Side-chain swaps in a minibinder against a TerB family protein

The starting design was a helical minibinder of 69 residues, which lay with its first two helices against a largely helical surface of a TerB family tellurite resistance protein from Myxococcota. All structures and outcomes described here were computed, so each verdict reflects a prediction and not a laboratory measurement.

Target sequence: MWPAFLRAVGLFDFLRAPSADDNDLVLLRAVRREMGAAPEDDAKIVAAVVGLLGQVAYWDRPYLPEEKAPIRNALAHVDELSPGGIENILRTLHNSISKIAEHEAREYARFLKELADRDLRLYVLDLLLDVAAADQNVSVAEMSLIRRLTEALGLSQAEYNASQARHEAHLASRRV

Starting binder sequence: MRRQYLLYMLLFGPARGNPYGRRQLQRLFARAARRASDPDWRRFLESAAADPDDAREAWREYVRARRRR

This is the structural model for those sequences.
Amino acid sequence: MWPAFLRAVGLFDFLRAPSADDNDLVLLRAVRREMGAAPEDDAKIVAAVVGLLGQVAYWDRPYLPEEKAPIRNALAHVDELSPGGIENILRTLHNSISKIAEHEAREYARFLKELADRDLRLYVLDLLLDVAAADQNVSVAEMSLIRRLTEALGLSQAEYNASQARHEAHLASRRV
Amino acid sequence: MRRQYLLYMLLFGPARGNPYGRRQLQRLFARAARRASDPDWRRFLESAAADPDDAREAWREYVRARRRR
């Protein structure tokens, strides 16, 4: 029996999903609304980072209120966002995570592929792996998600393997 | 440059309190600084590489320098 959360991630839909119109992206619309007159590319960057981190953070179970909020910390650096705006974006992410994971994730990876250089996209990969390992138990399914996001970011399997190896060596040194 | 700064700051937030993530971000800044042709942007990147917690003030200096040009 598949947990509802695993079905919500939409593994098969992610591989076959057509691209969405930017106006149909629920997370991007929420970010756009809260950022006011900020440039569209800034809103796309914020939505992409939040959307990718959110998928990994929500992968195995519903978002827990007491856990650290790396996404909240990231949003705190955006001058155009009020504290209320940040909370509205986080609420949209929470309430719509299934749609975001199934129908929007490929577009958010594409935004970063278009708007960030390769070194920065490699750092995003490192960060996704770090978020996935926060509870010290990374599932095979979660690793498969991150591999697919790596491809959508325009990064190679070799780059993923190198990042994974560096991250695993770091985690192993902390366990000693 | 505003877009690159935004990306850096969005990615710094999750790395706060994580020495591994912080070091990877510092390496990113240093590598970008070696490639930068604009002196004001290079100064921003070098300052952020030395201490990512100074990046917000370094950005303000970059913006001020650009306005004077």

Binder helix 1 set L6, L7, L10 and L11 against a hydrophobic surface that included target I45, V46, V49, V78, L120 and V124, while binder P14 rested on target P70, A74 and L127. Helix 2 covered target D119, L120, Y123 and H170. Around these contacts, binder arginines met target acids: R2 paired with D42 and E80, R3 with D41, R31 and R35 with D119, and R56 with D79. Each mutant, named by its binder position, was made from the best design so far and compared with it.

1. L28F, in helix 2, ranked worse than the starting design. Phenylalanine lay against the same target residues as leucine, D119 and L120, while binder R3 lost touch with target L115. The larger ring thus found no new partner and may have shifted the binder slightly.

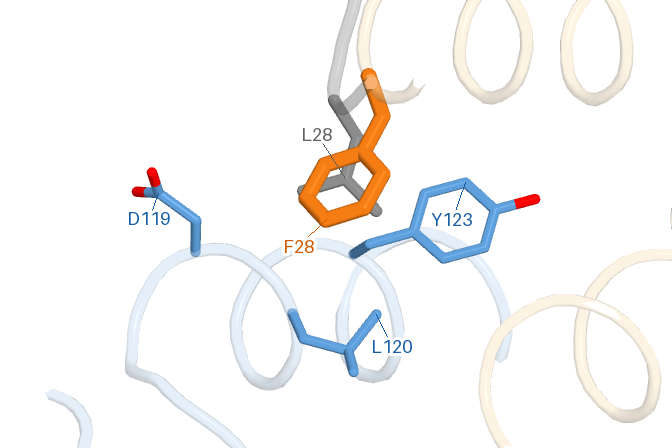
The L28F swap beside target D119, L120 and Y123, with the old side chain in gray, the new one in orange and target residues in blue. These views use one predicted model apiece and draw its polar contacts as dashes; some don't hold up in repeat predictions, and the text doesn't count them.

2. L10E, in helix 1, came out far behind in the prediction. Leucine had nestled among target I45, V46, V49, A74 and V78, whereas the mutant could not be placed reliably. The likely cause was the cost of burying a charged carboxylate among nonpolar side chains.

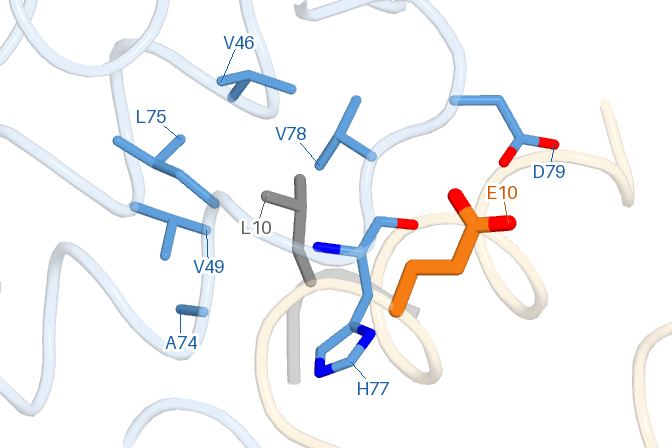
The L10E swap with target V46, V49, A74, L75, H77, V78 and D79.

3. With A15V, in helix 1, the modelled interface improved. Alanine had only grazed target Y123; valine also brushed L127 and D130, although binder L28 lost its contact with target L120. The added methyl groups may have filled a small gap, but such light contacts explain little. V15 was carried forward.

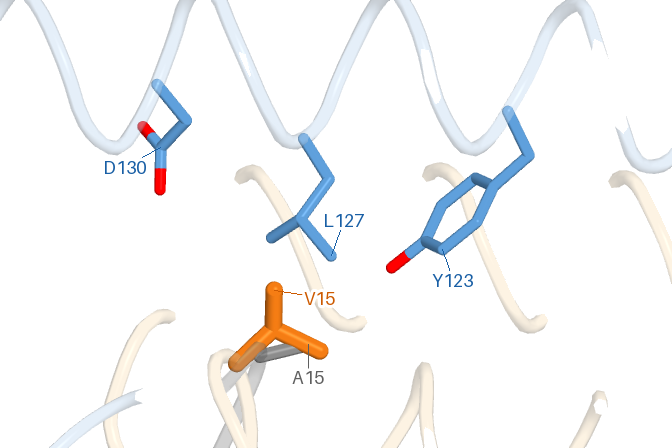
The A15V swap with target Y123, L127 and D130.

4. G21R, in helix 2, ranked about level with the best design so far. Arginine kept the backbone hydrogen bond to target Y123 and added salt bridges to target D126 and D130, among other gains, while binder N18 lost its hydrogen bond to D130. The new pairings may have only repaid the cost of ordering and desolvating a long side chain. Glycine stayed.

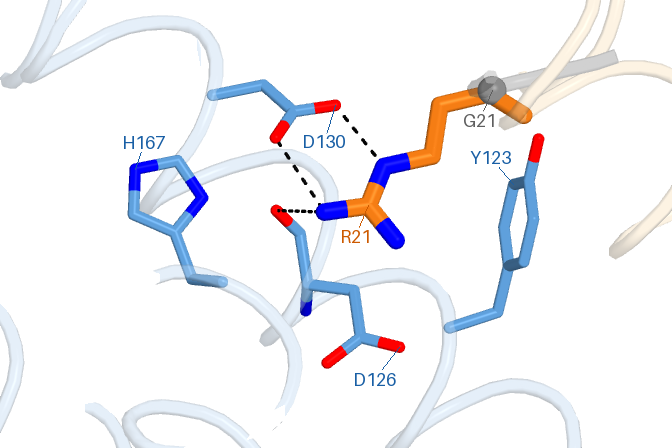
The G21R swap with target Y123, D126, D130 and H167.

5. R31Y, in helix 2, was a far poorer predicted binder. Arginine had formed a salt bridge with target D119, and with tyrosine no dependable arrangement of the complex emerged. Either the loss of charge or a poor fit of the rigid ring could have been responsible.

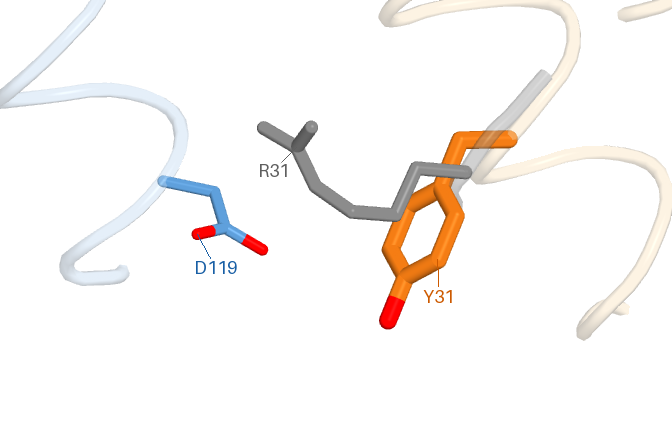
The R31Y swap with target D119.

6. R35H, a turn further along helix 2, left the ranking essentially unchanged. The salt bridge to target D119 disappeared and histidine found no lasting partner, though binder R3, L28 and R31 gained packing against target D41, L120 and D119, respectively. This bridge appeared dispensable, perhaps because R31 still engaged the same acid. The swap was not kept.

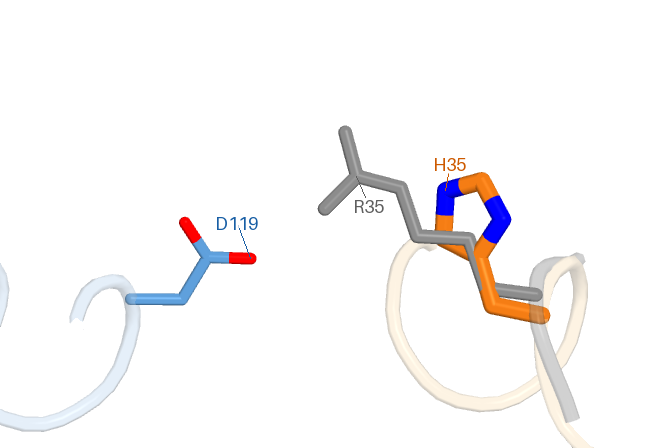
The R35H swap with target D119.

7. R3P, near the start of helix 1, ranked far worse. Arginine had paired with target D41 and leaned on I45 and L115; the mutant's position on the target was uncertain. Proline offers neither the charge nor the reach, and it may also have distorted the beginning of the helix.

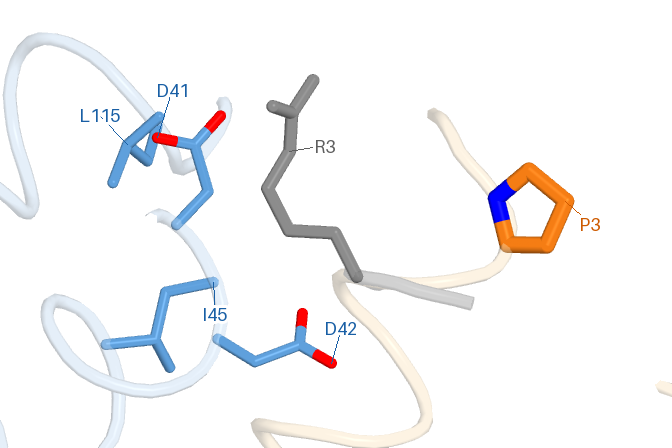
The R3P mutant laid onto the earlier design's pose, with target D41, D42, I45 and L115.

8. N18D, in the loop between helices 1 and 2, came out neither ahead nor behind. A hydrogen bond to target D130 gave way to two negative charges close together, while binder L28 regained target L120. The expected repulsion carried no evident penalty, possibly because water screened it. Asparagine was retained.

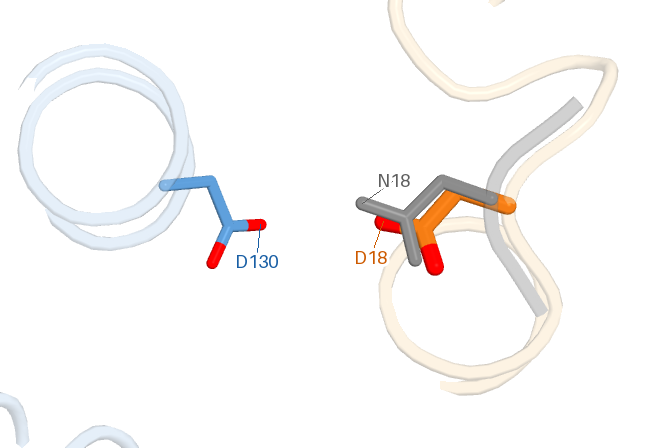
The N18D swap with target D130.

9. The helix 2 mutant L25G was expected to be a weaker binder. Leucine had rested against target Y123, which glycine scarcely reached, and a new contact between binder L11 and target V49 did not compensate. Lost hydrophobic cover and glycine's low helix propensity probably both contributed.

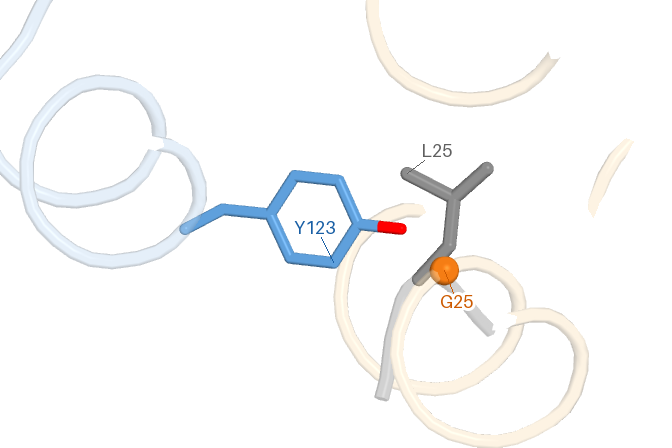
The L25G swap with target Y123.

10. N18F, in the loop after helix 1, fell far behind in the prediction. Phenylalanine could not supply asparagine's hydrogen bond to target D130, and the mutant had no trustworthy placement. Since aspartate had given up that bond harmlessly, the ring's bulk or nonpolar character was the likelier problem.

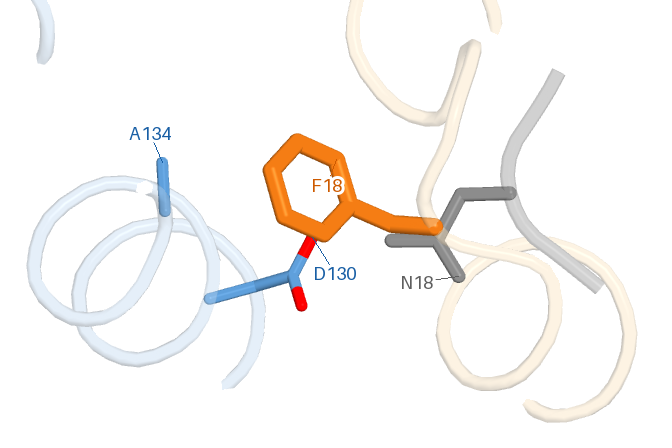
The N18F mutant laid onto the earlier design's pose, with target D130 and A134.

11. With R2S, at the start of helix 1, the modelled interface deteriorated. Arginine had bridged target D42 and E80, whereas serine made only glancing contact with D42. A short, neutral side chain seemed unable to serve this acidic patch.

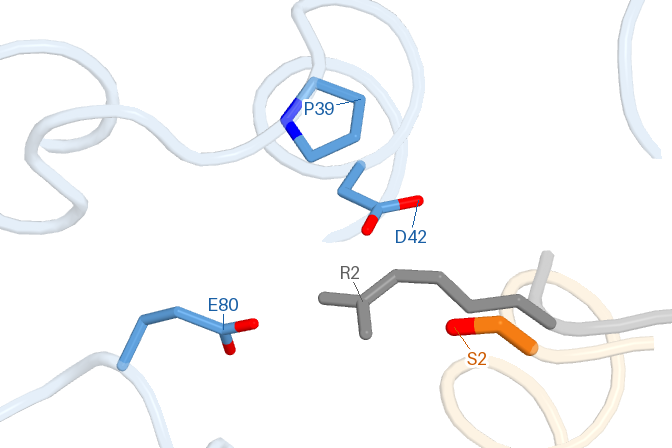
The R2S swap with target P39, D42 and E80.

12. L11F, in helix 1, gave a poorer predicted binder. Leucine had contacted target Y123 and V124, and phenylalanine extended this to V49, L120 and L127. However, the backbone hydrogen bond between binder G21 and target Y123 was lost. The ring may have crowded the site, gaining neighbors at the expense of overall fit.

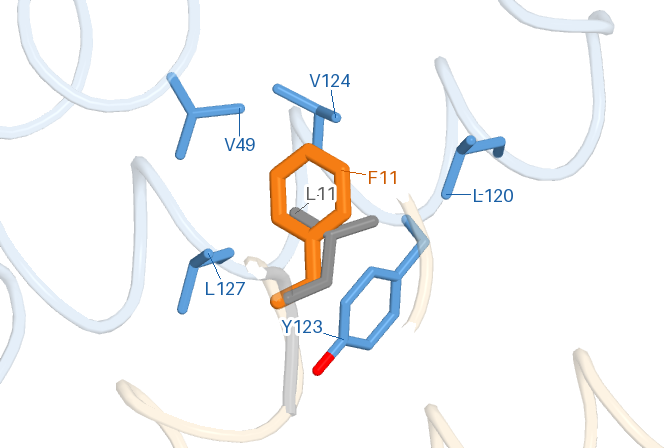
The L11F swap with target V49, L120, Y123, V124 and L127.

13. L10I, in helix 1, came out ahead in the prediction. Isoleucine kept target V46, V49, A74 and V78 but released I45. Binder L11 gained target V49 and took over from binder G21 in making a backbone hydrogen bond to target Y123, and binder L28 regained target L120. Moving the side-chain branch may have let both helices seat better while keeping the site nonpolar. I10 joined V15 in the best design so far.

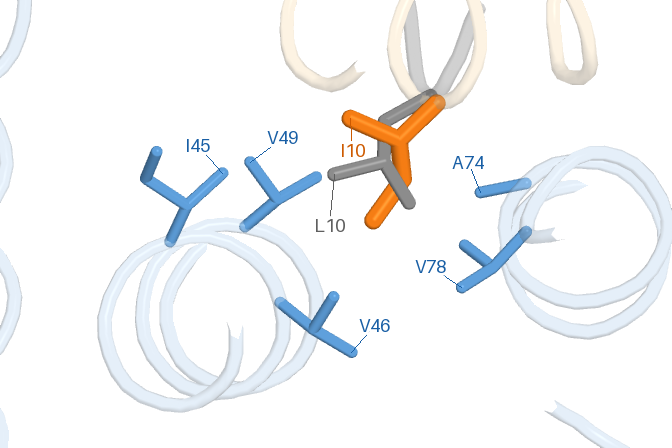
The L10I swap with target I45, V46, V49, A74 and V78.

14. R35Y, in helix 2, was expected to be a much weaker binder. Arginine had paired with target D119, but the mutant settled into no convincing pose. Histidine had lost that bridge without penalty, albeit before L10I, so tyrosine's larger ring was a more plausible cause than the missing charge alone.

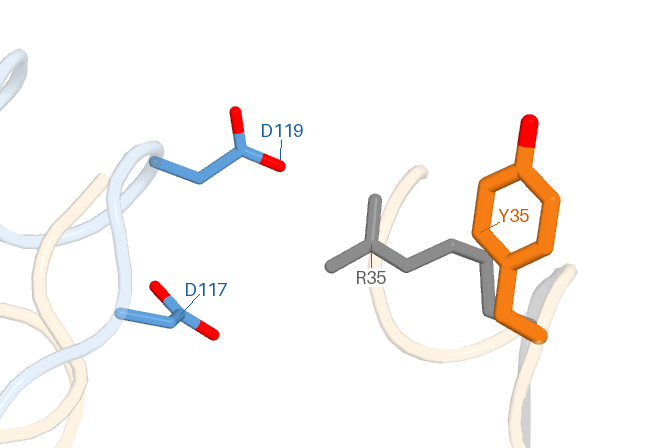
The R35Y mutant laid onto the earlier design's pose, with target D117 and D119.

15. P14F, late in helix 1, ranked better. Proline had touched target P70, A74 and L127; phenylalanine kept P70 and exchanged the others for L53, I71 and V131. Binder V15 now packed against target L127 and binder G21 recovered its hydrogen bond to target Y123, although binder L6 lost target V46 and V78, and binder L11 lost target V49. The ring probably filled a hydrophobic recess beyond proline's reach, and removing proline may also have eased the helix. F14 was carried forward.

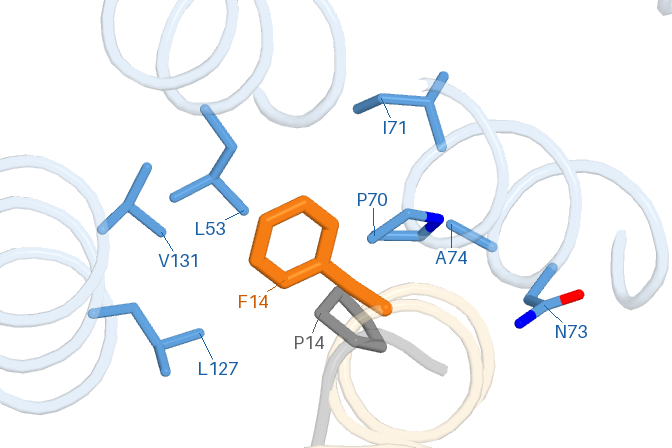
The P14F swap with target L53, P70, I71, N73, A74, L127 and V131.

16. Y20H, in helix 2, made no appreciable difference to the ranking. Histidine lay against target H170 as tyrosine had, suggesting that either ring sufficed for this contact. Tyrosine stayed.

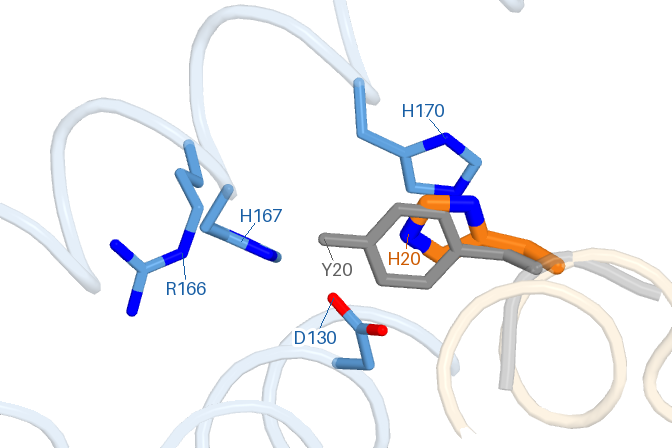
The Y20H swap with target D130, R166, H167 and H170.

The best design overall was the mutant from step 15, which combined L10I, P14F and A15V. It ranked far better than the starting design, and its interface was predicted with confidence.

Final binder sequence: MRRQYLLYMILFGFVRGNPYGRRQLQRLFARAARRASDPDWRRFLESAAADPDDAREAWREYVRARRRR

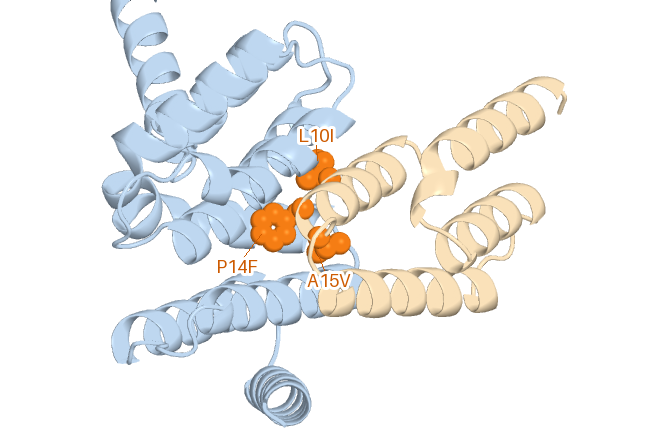
The whole final complex, with the target in pale blue, the binder in pale orange and the side chains changed by L10I, P14F and A15V as orange spheres.

Taken together, the predictions favored a hydrophobic face on binder helix 1 with each side chain sized to its site. This meant isoleucine at position 10 against target V46, V49, A74 and V78, phenylalanine at 14 reaching target L53, I71 and V131, and valine at 15 beside target L127. Leucine was the preferred choice tested at binder positions 11, 25 and 28, around target L120 and Y123. Near the target's acids, the predictions favored keeping arginine at binder positions 2, 3 and 31, although the salt bridge from R31 was absent in the final model. Histidine was tolerated at binder positions 20 and 35, aspartate at 18 and arginine at 21, all without gain.

The predictions argued against a buried acid at binder position 10, proline at 3, serine at 2, glycine at 25, and large aromatic rings at 11, 18, 28, 31 and 35. Additional contacts alone did not ensure a better predicted binder: a new large ring helped only at position 14, where it appeared to find nonpolar space to fill.